The binder covers a surface of an HPr domain-containing protein from Fictibacillus, made of the strand near the target's N terminus, its neighbouring strands and the adjoining loops. The binder is a nanobody, and both chains are numbered sequentially, with no antibody numbering scheme.

Target: MLKEAAKMKVICRTPLFAGNAGDVVRFFEKYEERVYVKKGGHTANGKSLLGLIALSCYPDSELDVICEPHNPSFYEELFTIGIFQRLPQ

Starting design: DVQLVESGGGLVQPGGSLRLSCAASGDVSSIQSMGWYRQAPGKQRELVATIRRSGSTKYADSVKGRFTISRDNAKNTVYLQMNSLRPEDTAVYYCNAFVIDSDDDPYYYWGQGTLVTVSS

Backbone model:
Amino acid sequence: MLKEAAKMKVICRTPLFAGNAGDVVRFFEKYEERVYVKKGGHTANGKSLLGLIALSCYPDSELDVICEPHNPSFYEELFTIGIFQRLPQ
Amino acid sequence: DVQLVESGGGLVQPGGSLRLSCAASGDVSSIQSMGWYRQAPGKQRELVATIRRSGSTKYADSVKGRFTISRDNAKNTVYLQMNSLRPEDTAVYYCNAFVIDSDDDPYYYWGQGTLVTVSS
Repeated sequence: MLKEAAKMKVICRTPLFAGNAGDVVRFFEKYEERVYVKKGGHTANGKSLLGLIALSCYPDSELDVICEPHNPSFYEELFTIGIFQRLPQ
Repeated sequence: DVQLVESGGGLVQPGGSLRLSCAASGDVSSIQSMGWYRQAPGKQRELVATIRRSGSTKYADSVKGRFTISRDNAKNTVYLQMNSLRPEDTAVYYCNAFVIDSDDDPYYYWGQGTLVTVSS
């Protein structure tokens, strides 16, 4: 039996508001899967601009990104947009 | 924890049918959805079908109209009915469960896989 975390821990290198939050939403909207972003005890719909802004991310904030159903290509592509940096899991 | 036991794989001719089963046990009340993924040699694992606790389903475009996912709630078992099989459906099929534990942490659980070969 194989168990794995259904989230990807990342560092957001920029604040998530204004244009860069929009870039993140446009990236997430390319996927049919449900995408959530968690910071601390708060969870946002990753495809909601206002939801992402409400997380109040400062530079180098640690976040969890969740793609459901599981899509490995989503997690591989997440780091191509230049906003997120991979953390050891 | 959740355990997943797959069955039903085998060799079938093109145009044939197979039915896969995946029985879940353990902390089944924490399961939010179950589904099937497949992986052909040299390719990434890909979604085939999922069924959520609500009963809603999702299918990969390549299998729509040919494959049906269903659930027997009493047995905590999901099924994948595979009809009109093609050689391109050849892969190891993995059962998957999406679970949110008591600490609100999300996990995937995977079965060991069952081989489906579609060949004349």

At the start, the binder's CDR3 and framework W110 run along target residues L2 to K7, forming backbone hydrogen bonds. Binder S33 and R52 meet the target's E68, while framework side chains rest against its P69 and H70. Nothing here has been tested at the bench: all structures and changes in binding come from a model. Each mutant is made from the best design so far and compared with it.

Changing S to D at position 54, in CDR2, leaves computed binding about level. Neither serine nor aspartate holds a lasting contact with the target. Binder K58 now rests against target P69, to no evident benefit, and the starting design stays.

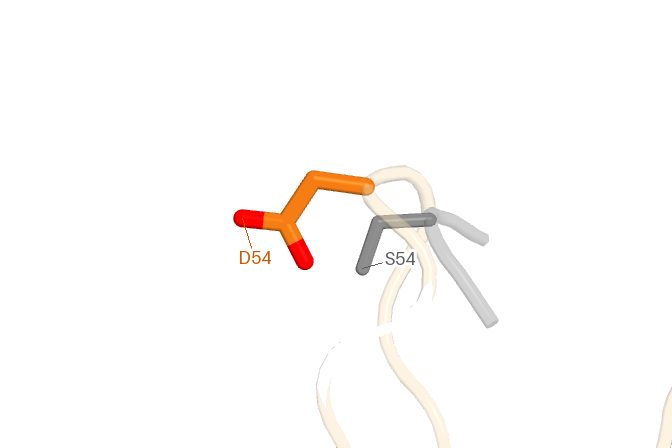
S to D at position 54, with no target residue near enough to draw; close-ups show the old side chain in gray, the new in orange and target residues in blue. Only one of the repeated predictions is pictured each time, with dashes for its possible hydrogen bonds; the text goes by what most predictions agree on, which may be fewer bonds.

With K to M at position 58, also in CDR2, computed binding goes up. Lysine only grazes the target's E32, E33 and P69, whereas methionine settles against E32 and P69. A flexible, uncharged chain probably suits the proline ring and the carbon stem of the glutamate. This becomes the best design so far.

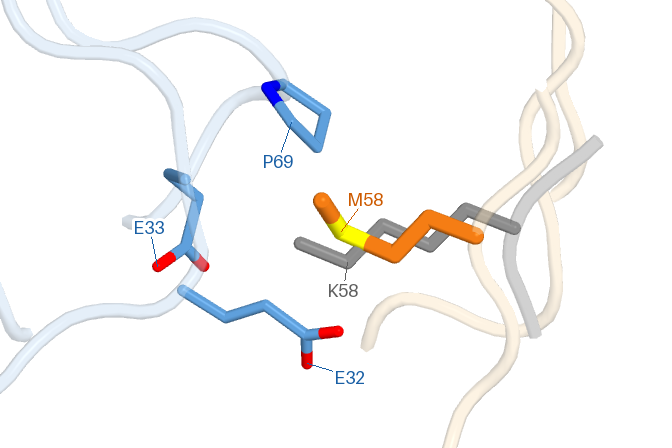
K to M at position 58, with target E32, E33 and P69.

F to K at position 98, in CDR3, sends computed binding sharply down. Phenylalanine lies against target A6, I66 and E68, and with lysine the model cannot place the binder reliably. A charge may be poorly tolerated on this partly nonpolar patch, even with a glutamate nearby.

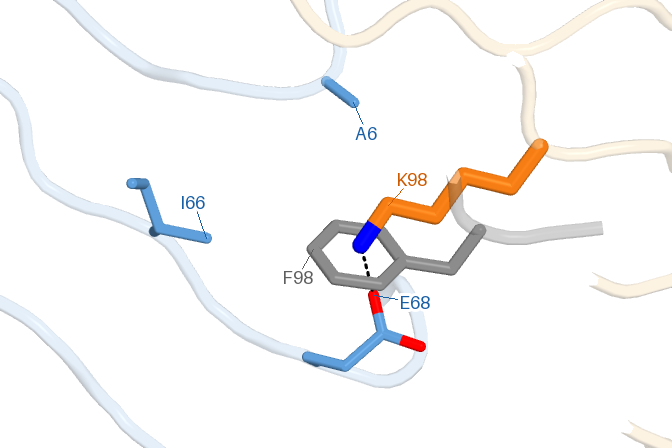
F to K at position 98, with target A6, I66 and E68.

A mutant combines V to T at position 28, M to K at position 58 and D to G at position 104, and computed binding goes down. Position 28, in CDR1, stays clear of the target. Lysine 58 trades methionine's packing for a salt bridge to target E32, and glycine 104, in CDR3, gives up a salt bridge and a backbone hydrogen bond to target K38. The loss fits the earlier preference for methionine, but cannot be assigned to one mutation.

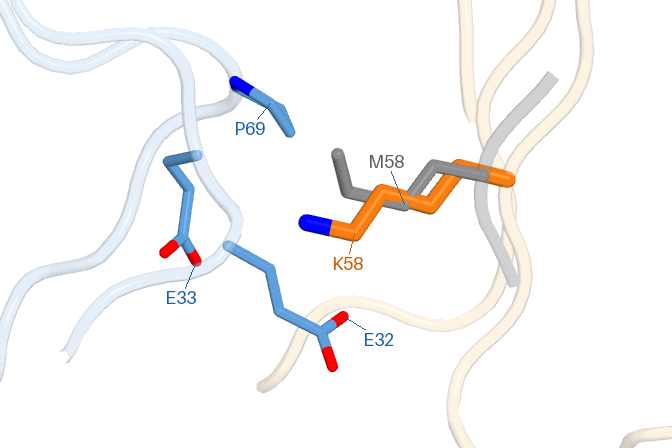
M to K at position 58, with target E32, E33 and P69.

Computed binding goes down with S to H at position 33, in CDR1. Histidine keeps serine's hydrogen bond to target E68 and adds contact with E68 and P69, but binder F98 loses touch with target I66. The larger ring may unsettle its neighbours.

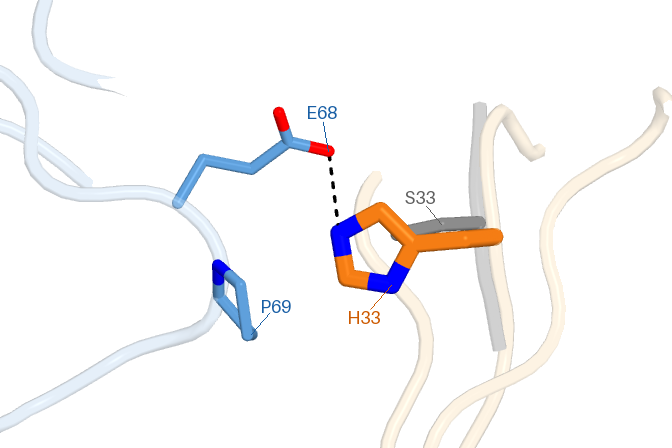
S to H at position 33, with target E68 and P69.

Together, F to W at position 98, D to E at position 104 and Y to F at position 107 leave computed binding much as it was. Tryptophan keeps contact with target E68 but not A6 or I66. Glutamate retains the backbone hydrogen bond to target K38 without the salt bridge, and phenylalanine covers target K3 and A5 as tyrosine does. The set is tolerated but not carried forward.

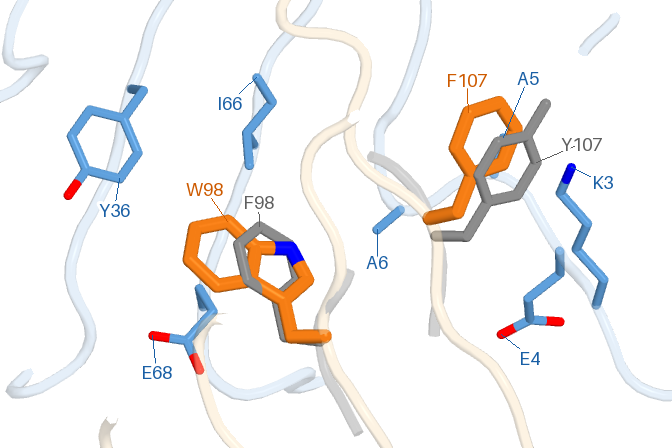
Y to F at position 107 and F to W at position 98, with target K3 to A6, Y36, I66 and E68.

For Y to V at position 108, in CDR3, computed binding goes up by a wide margin. Valine preserves the backbone hydrogen bond to target E4 and the packing against E4 and H70, but loses tyrosine's contact with A6 and its hydrogen bond to the C67 backbone. Binder L47 and F98 also shed contacts. Valine favors an extended backbone, which might help, but the contacts do not explain the gain. This is now the best design so far.

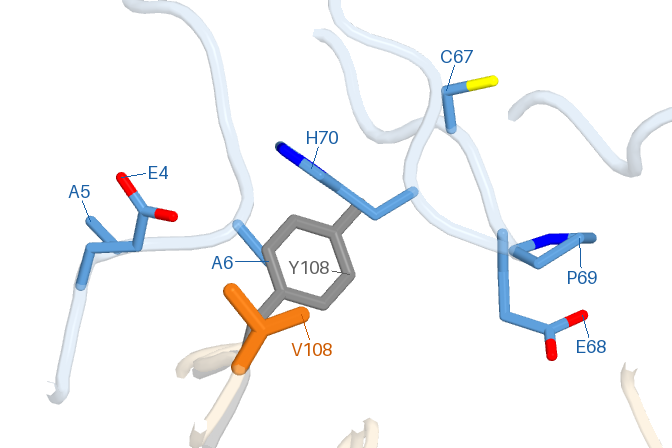
Y to V at position 108, with target E4 to A6 and C67 to H70.

Combining D to G at position 104, Y to W at position 107 and Y to P at position 109 drives computed binding far down. Glycine lets go of target K38, tryptophan adds contact with E4, and proline only brushes K3, on which tyrosine rested. Binder D105 and P106 also lose their hold on target K7. Proline could distort this extended stretch of CDR3, though its effect is not isolated.

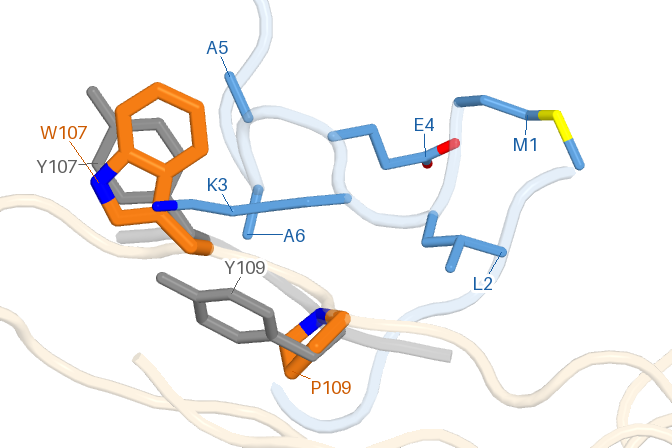
Y to W at position 107 and Y to P at position 109, with target M1 to A6.

M to A at position 58 brings a steep fall in computed binding. Methionine here spans target E32, E33 and P69, and alanine keeps none of these contacts, presumably because it is too short.

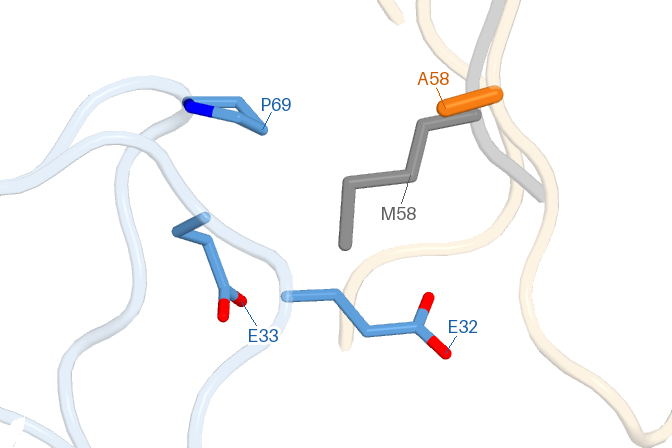
M to A at position 58, with target E32, E33 and P69.

After F to L at position 98, computed binding goes down heavily. Leucine hardly reaches target A6 and E68, which phenylalanine covers, and binder S33 loses its hydrogen bond to E68. Nonpolar character alone seems insufficient: a broad aromatic ring appears to matter.

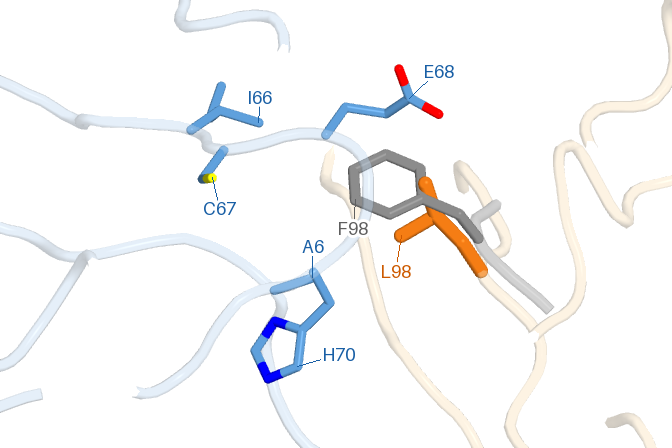
F to L at position 98, with target A6, I66 to E68 and H70.

The mutation T to Y at position 50, in CDR2, makes computed binding go up. Threonine touches only target P69, while tyrosine lies against both P69 and E68 and hydrogen-bonds to E68. Binder L47 regains P69, and R52 adds a hydrogen bond to the E68 backbone. A ring with a polar tip seems well matched to a proline beside a glutamate, and the mutant becomes the best design so far.

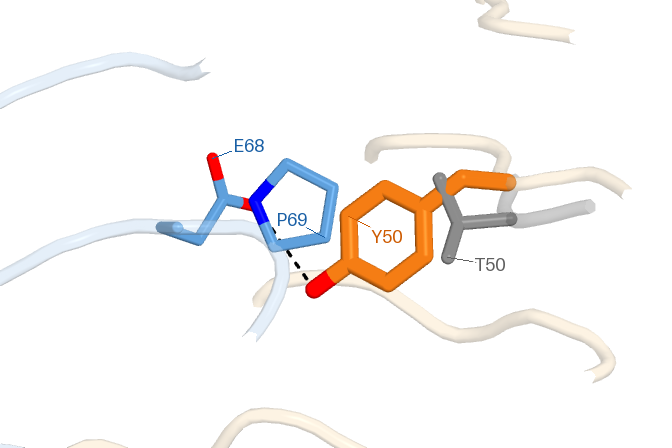
T to Y at position 50, with target E68 and P69.

With S to K at position 33, computed binding goes a long way down. Lysine replaces serine's hydrogen bond to target E68 with a salt bridge, but binder Y50 loses its grip on E68, and R52 no longer rests on target R34. The long chain probably crowds a glutamate that already has partners.

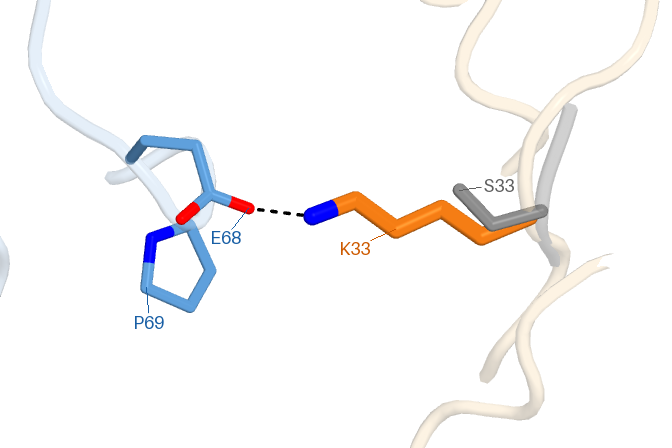
S to K at position 33, with target E68 and P69 and the old binder laid onto the new pose.

Computed binding goes down when Y becomes K at position 109. Lysine still lies against target K3 but lacks tyrosine's hydrogen bond to it. Binder D1 loses its salt bridge to K3, and Y107 slips off target A5. Setting one positive charge beside another is a likely cause.

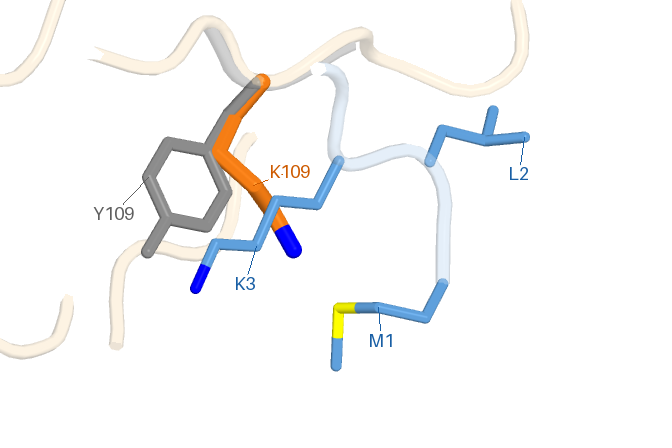
Y to K at position 109, with target M1, L2 and K3.

P to F at position 106, in CDR3, pulls computed binding down strongly. The backbone hydrogen bond to target A6 survives, and the side chain exchanges target K7 for Y36. The salt bridge to target K38 passes from binder D104 to D105, and R52 loses contacts with target E68. Proline's rigid ring may be what holds the loop in shape.

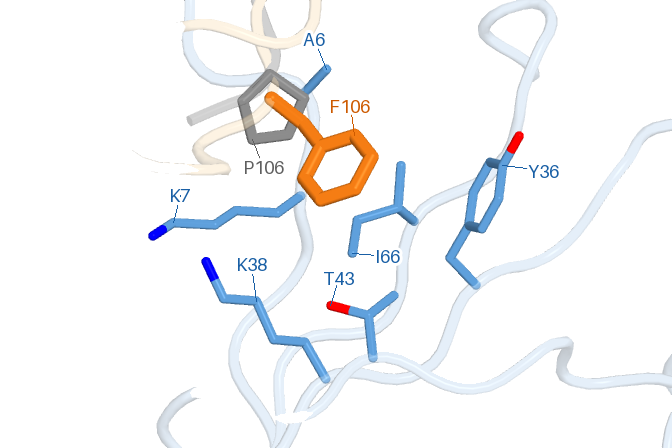
P to F at position 106, with target A6, K7, Y36, K38 and I66.

On its own, D to G at position 104 leaves computed binding essentially unchanged. Both the salt bridge and the backbone hydrogen bond to target K38 disappear, so they seem to contribute little. The earlier losses in mutants carrying this glycine therefore probably owe more to the accompanying mutations. Aspartate is retained.

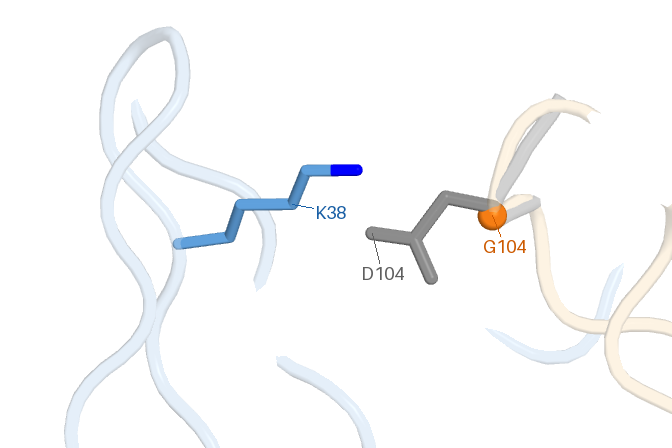
D to G at position 104, with target K38.

For M to N at position 58, computed binding goes down. The shorter, polar asparagine keeps none of methionine's contacts with target E32, E33 and P69, and binder R52 loosens its hold on target E68. Reach and nonpolar character may both count here.

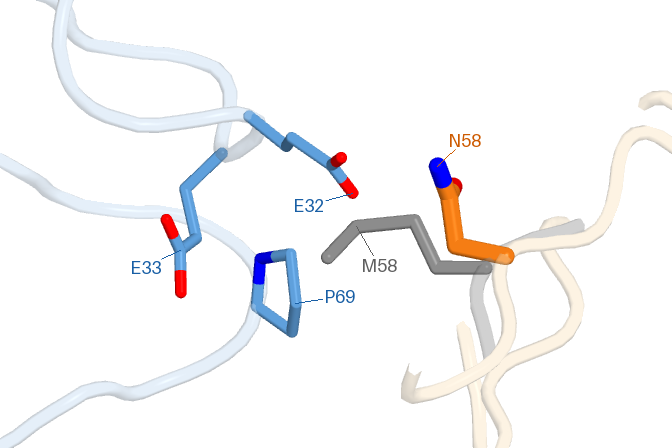
M to N at position 58, with target E32, E33 and P69.

Y in place of M at position 58 takes computed binding steeply down. Despite its size, tyrosine finds no lasting contact with the target, and binder R52 stops lying against target E68. A rigid ring apparently cannot follow the surface as methionine does.

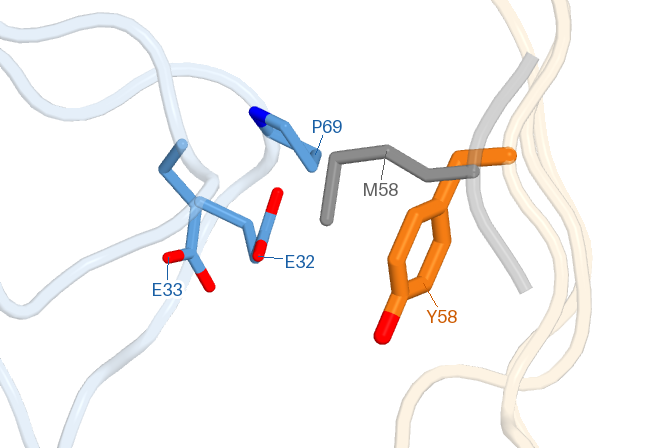
M to Y at position 58, with target E32, E33 and P69.

With R to W at position 52, S to D at position 54 and V to Y at position 108, computed binding goes up. Arginine 52 forms a salt bridge with target E68 but sits close to the like charge of target R34. Tryptophan removes that pairing, lies against R34, E68 and P69, and hydrogen-bonds to E68, although binder Y50 loses its contacts there. Aspartate 54 forms a salt bridge with R34, and binder S56 hydrogen-bonds to it. The restored tyrosine 108 adds contacts with target A6, C67, H70 and Y75.

Earlier, aspartate 54 alone made no difference and valine 108 outperformed tyrosine, so context seems to matter. Removing arginine may let R34 engage CDR2, but no mutation can be credited separately. All three enter the best design so far.

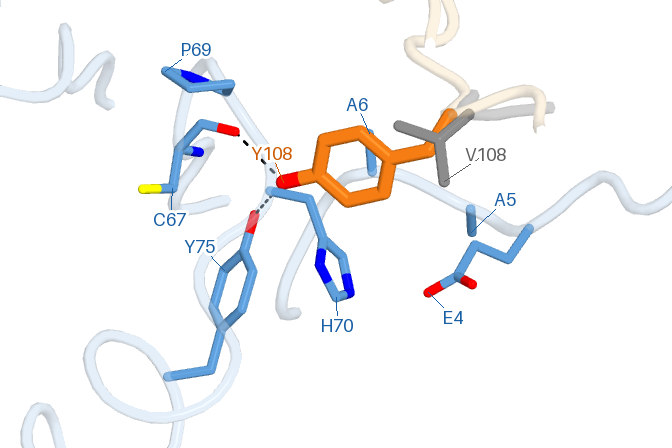
V to Y at position 108, with target E4 to A6, C67, P69, H70 and Y75.

S to M at position 33 makes computed binding go down sharply. Methionine rests against target E68 and P69 but cannot supply serine's hydrogen bond. Binder W52 loses its packing against E68, and Y108 its packing against target Y75. As with histidine and lysine, extra bulk seems to displace useful neighbours.

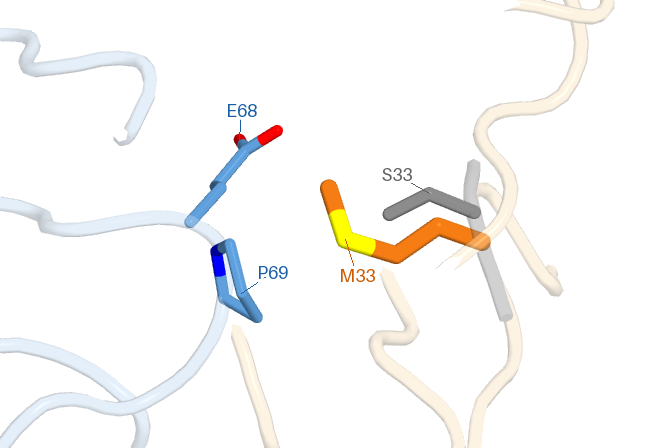
S to M at position 33, with target E68 and P69.

The best design overall differs from the start by T to Y at position 50, R to W at position 52, S to D at position 54 and K to M at position 58, all in CDR2. Its computed binding is far above that of the starting design, and the model is confident in its interface.

Final design: DVQLVESGGGLVQPGGSLRLSCAASGDVSSIQSMGWYRQAPGKQRELVAYIWRDGSTMYADSVKGRFTISRDNAKNTVYLQMNSLRPEDTAVYYCNAFVIDSDDDPYYYWGQGTLVTVSS

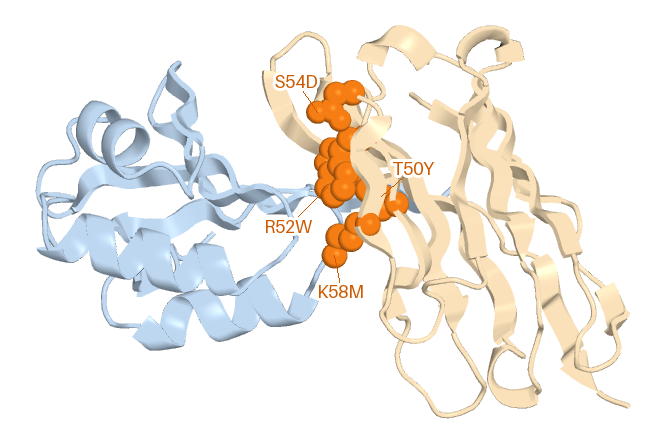
The whole final complex, with the target pale blue, the binder pale orange and side chains that differ from the start as orange spheres.

Against this target, the predictions favor a binder that pairs its backbone with target L2, E4 and A6 through positions 110, 108 and 106. They favor proline at binder position 106, an aromatic ring at 98 over target A6 and E68, and tyrosine at 109 beside target K3. Position 108 can take valine or tyrosine, apparently depending on the rest of the interface, while the salt bridge from 104 to target K38 looks dispensable.

Around target E68 and P69, the predictions favor a small hydrogen-bonding serine at binder position 33, tyrosine at 50 and a long, flexible, nonpolar methionine at 58. Tryptophan at 52 and aspartate at 54, facing target R34, are favored as part of a combination. The choices to avoid are bulk at 33 or 106, lysine at 98 or 109, leucine at 98, and short, charged or aromatic replacements at 58. A new salt bridge is not enough to raise predicted binding when it comes at the cost of well-fitted packing.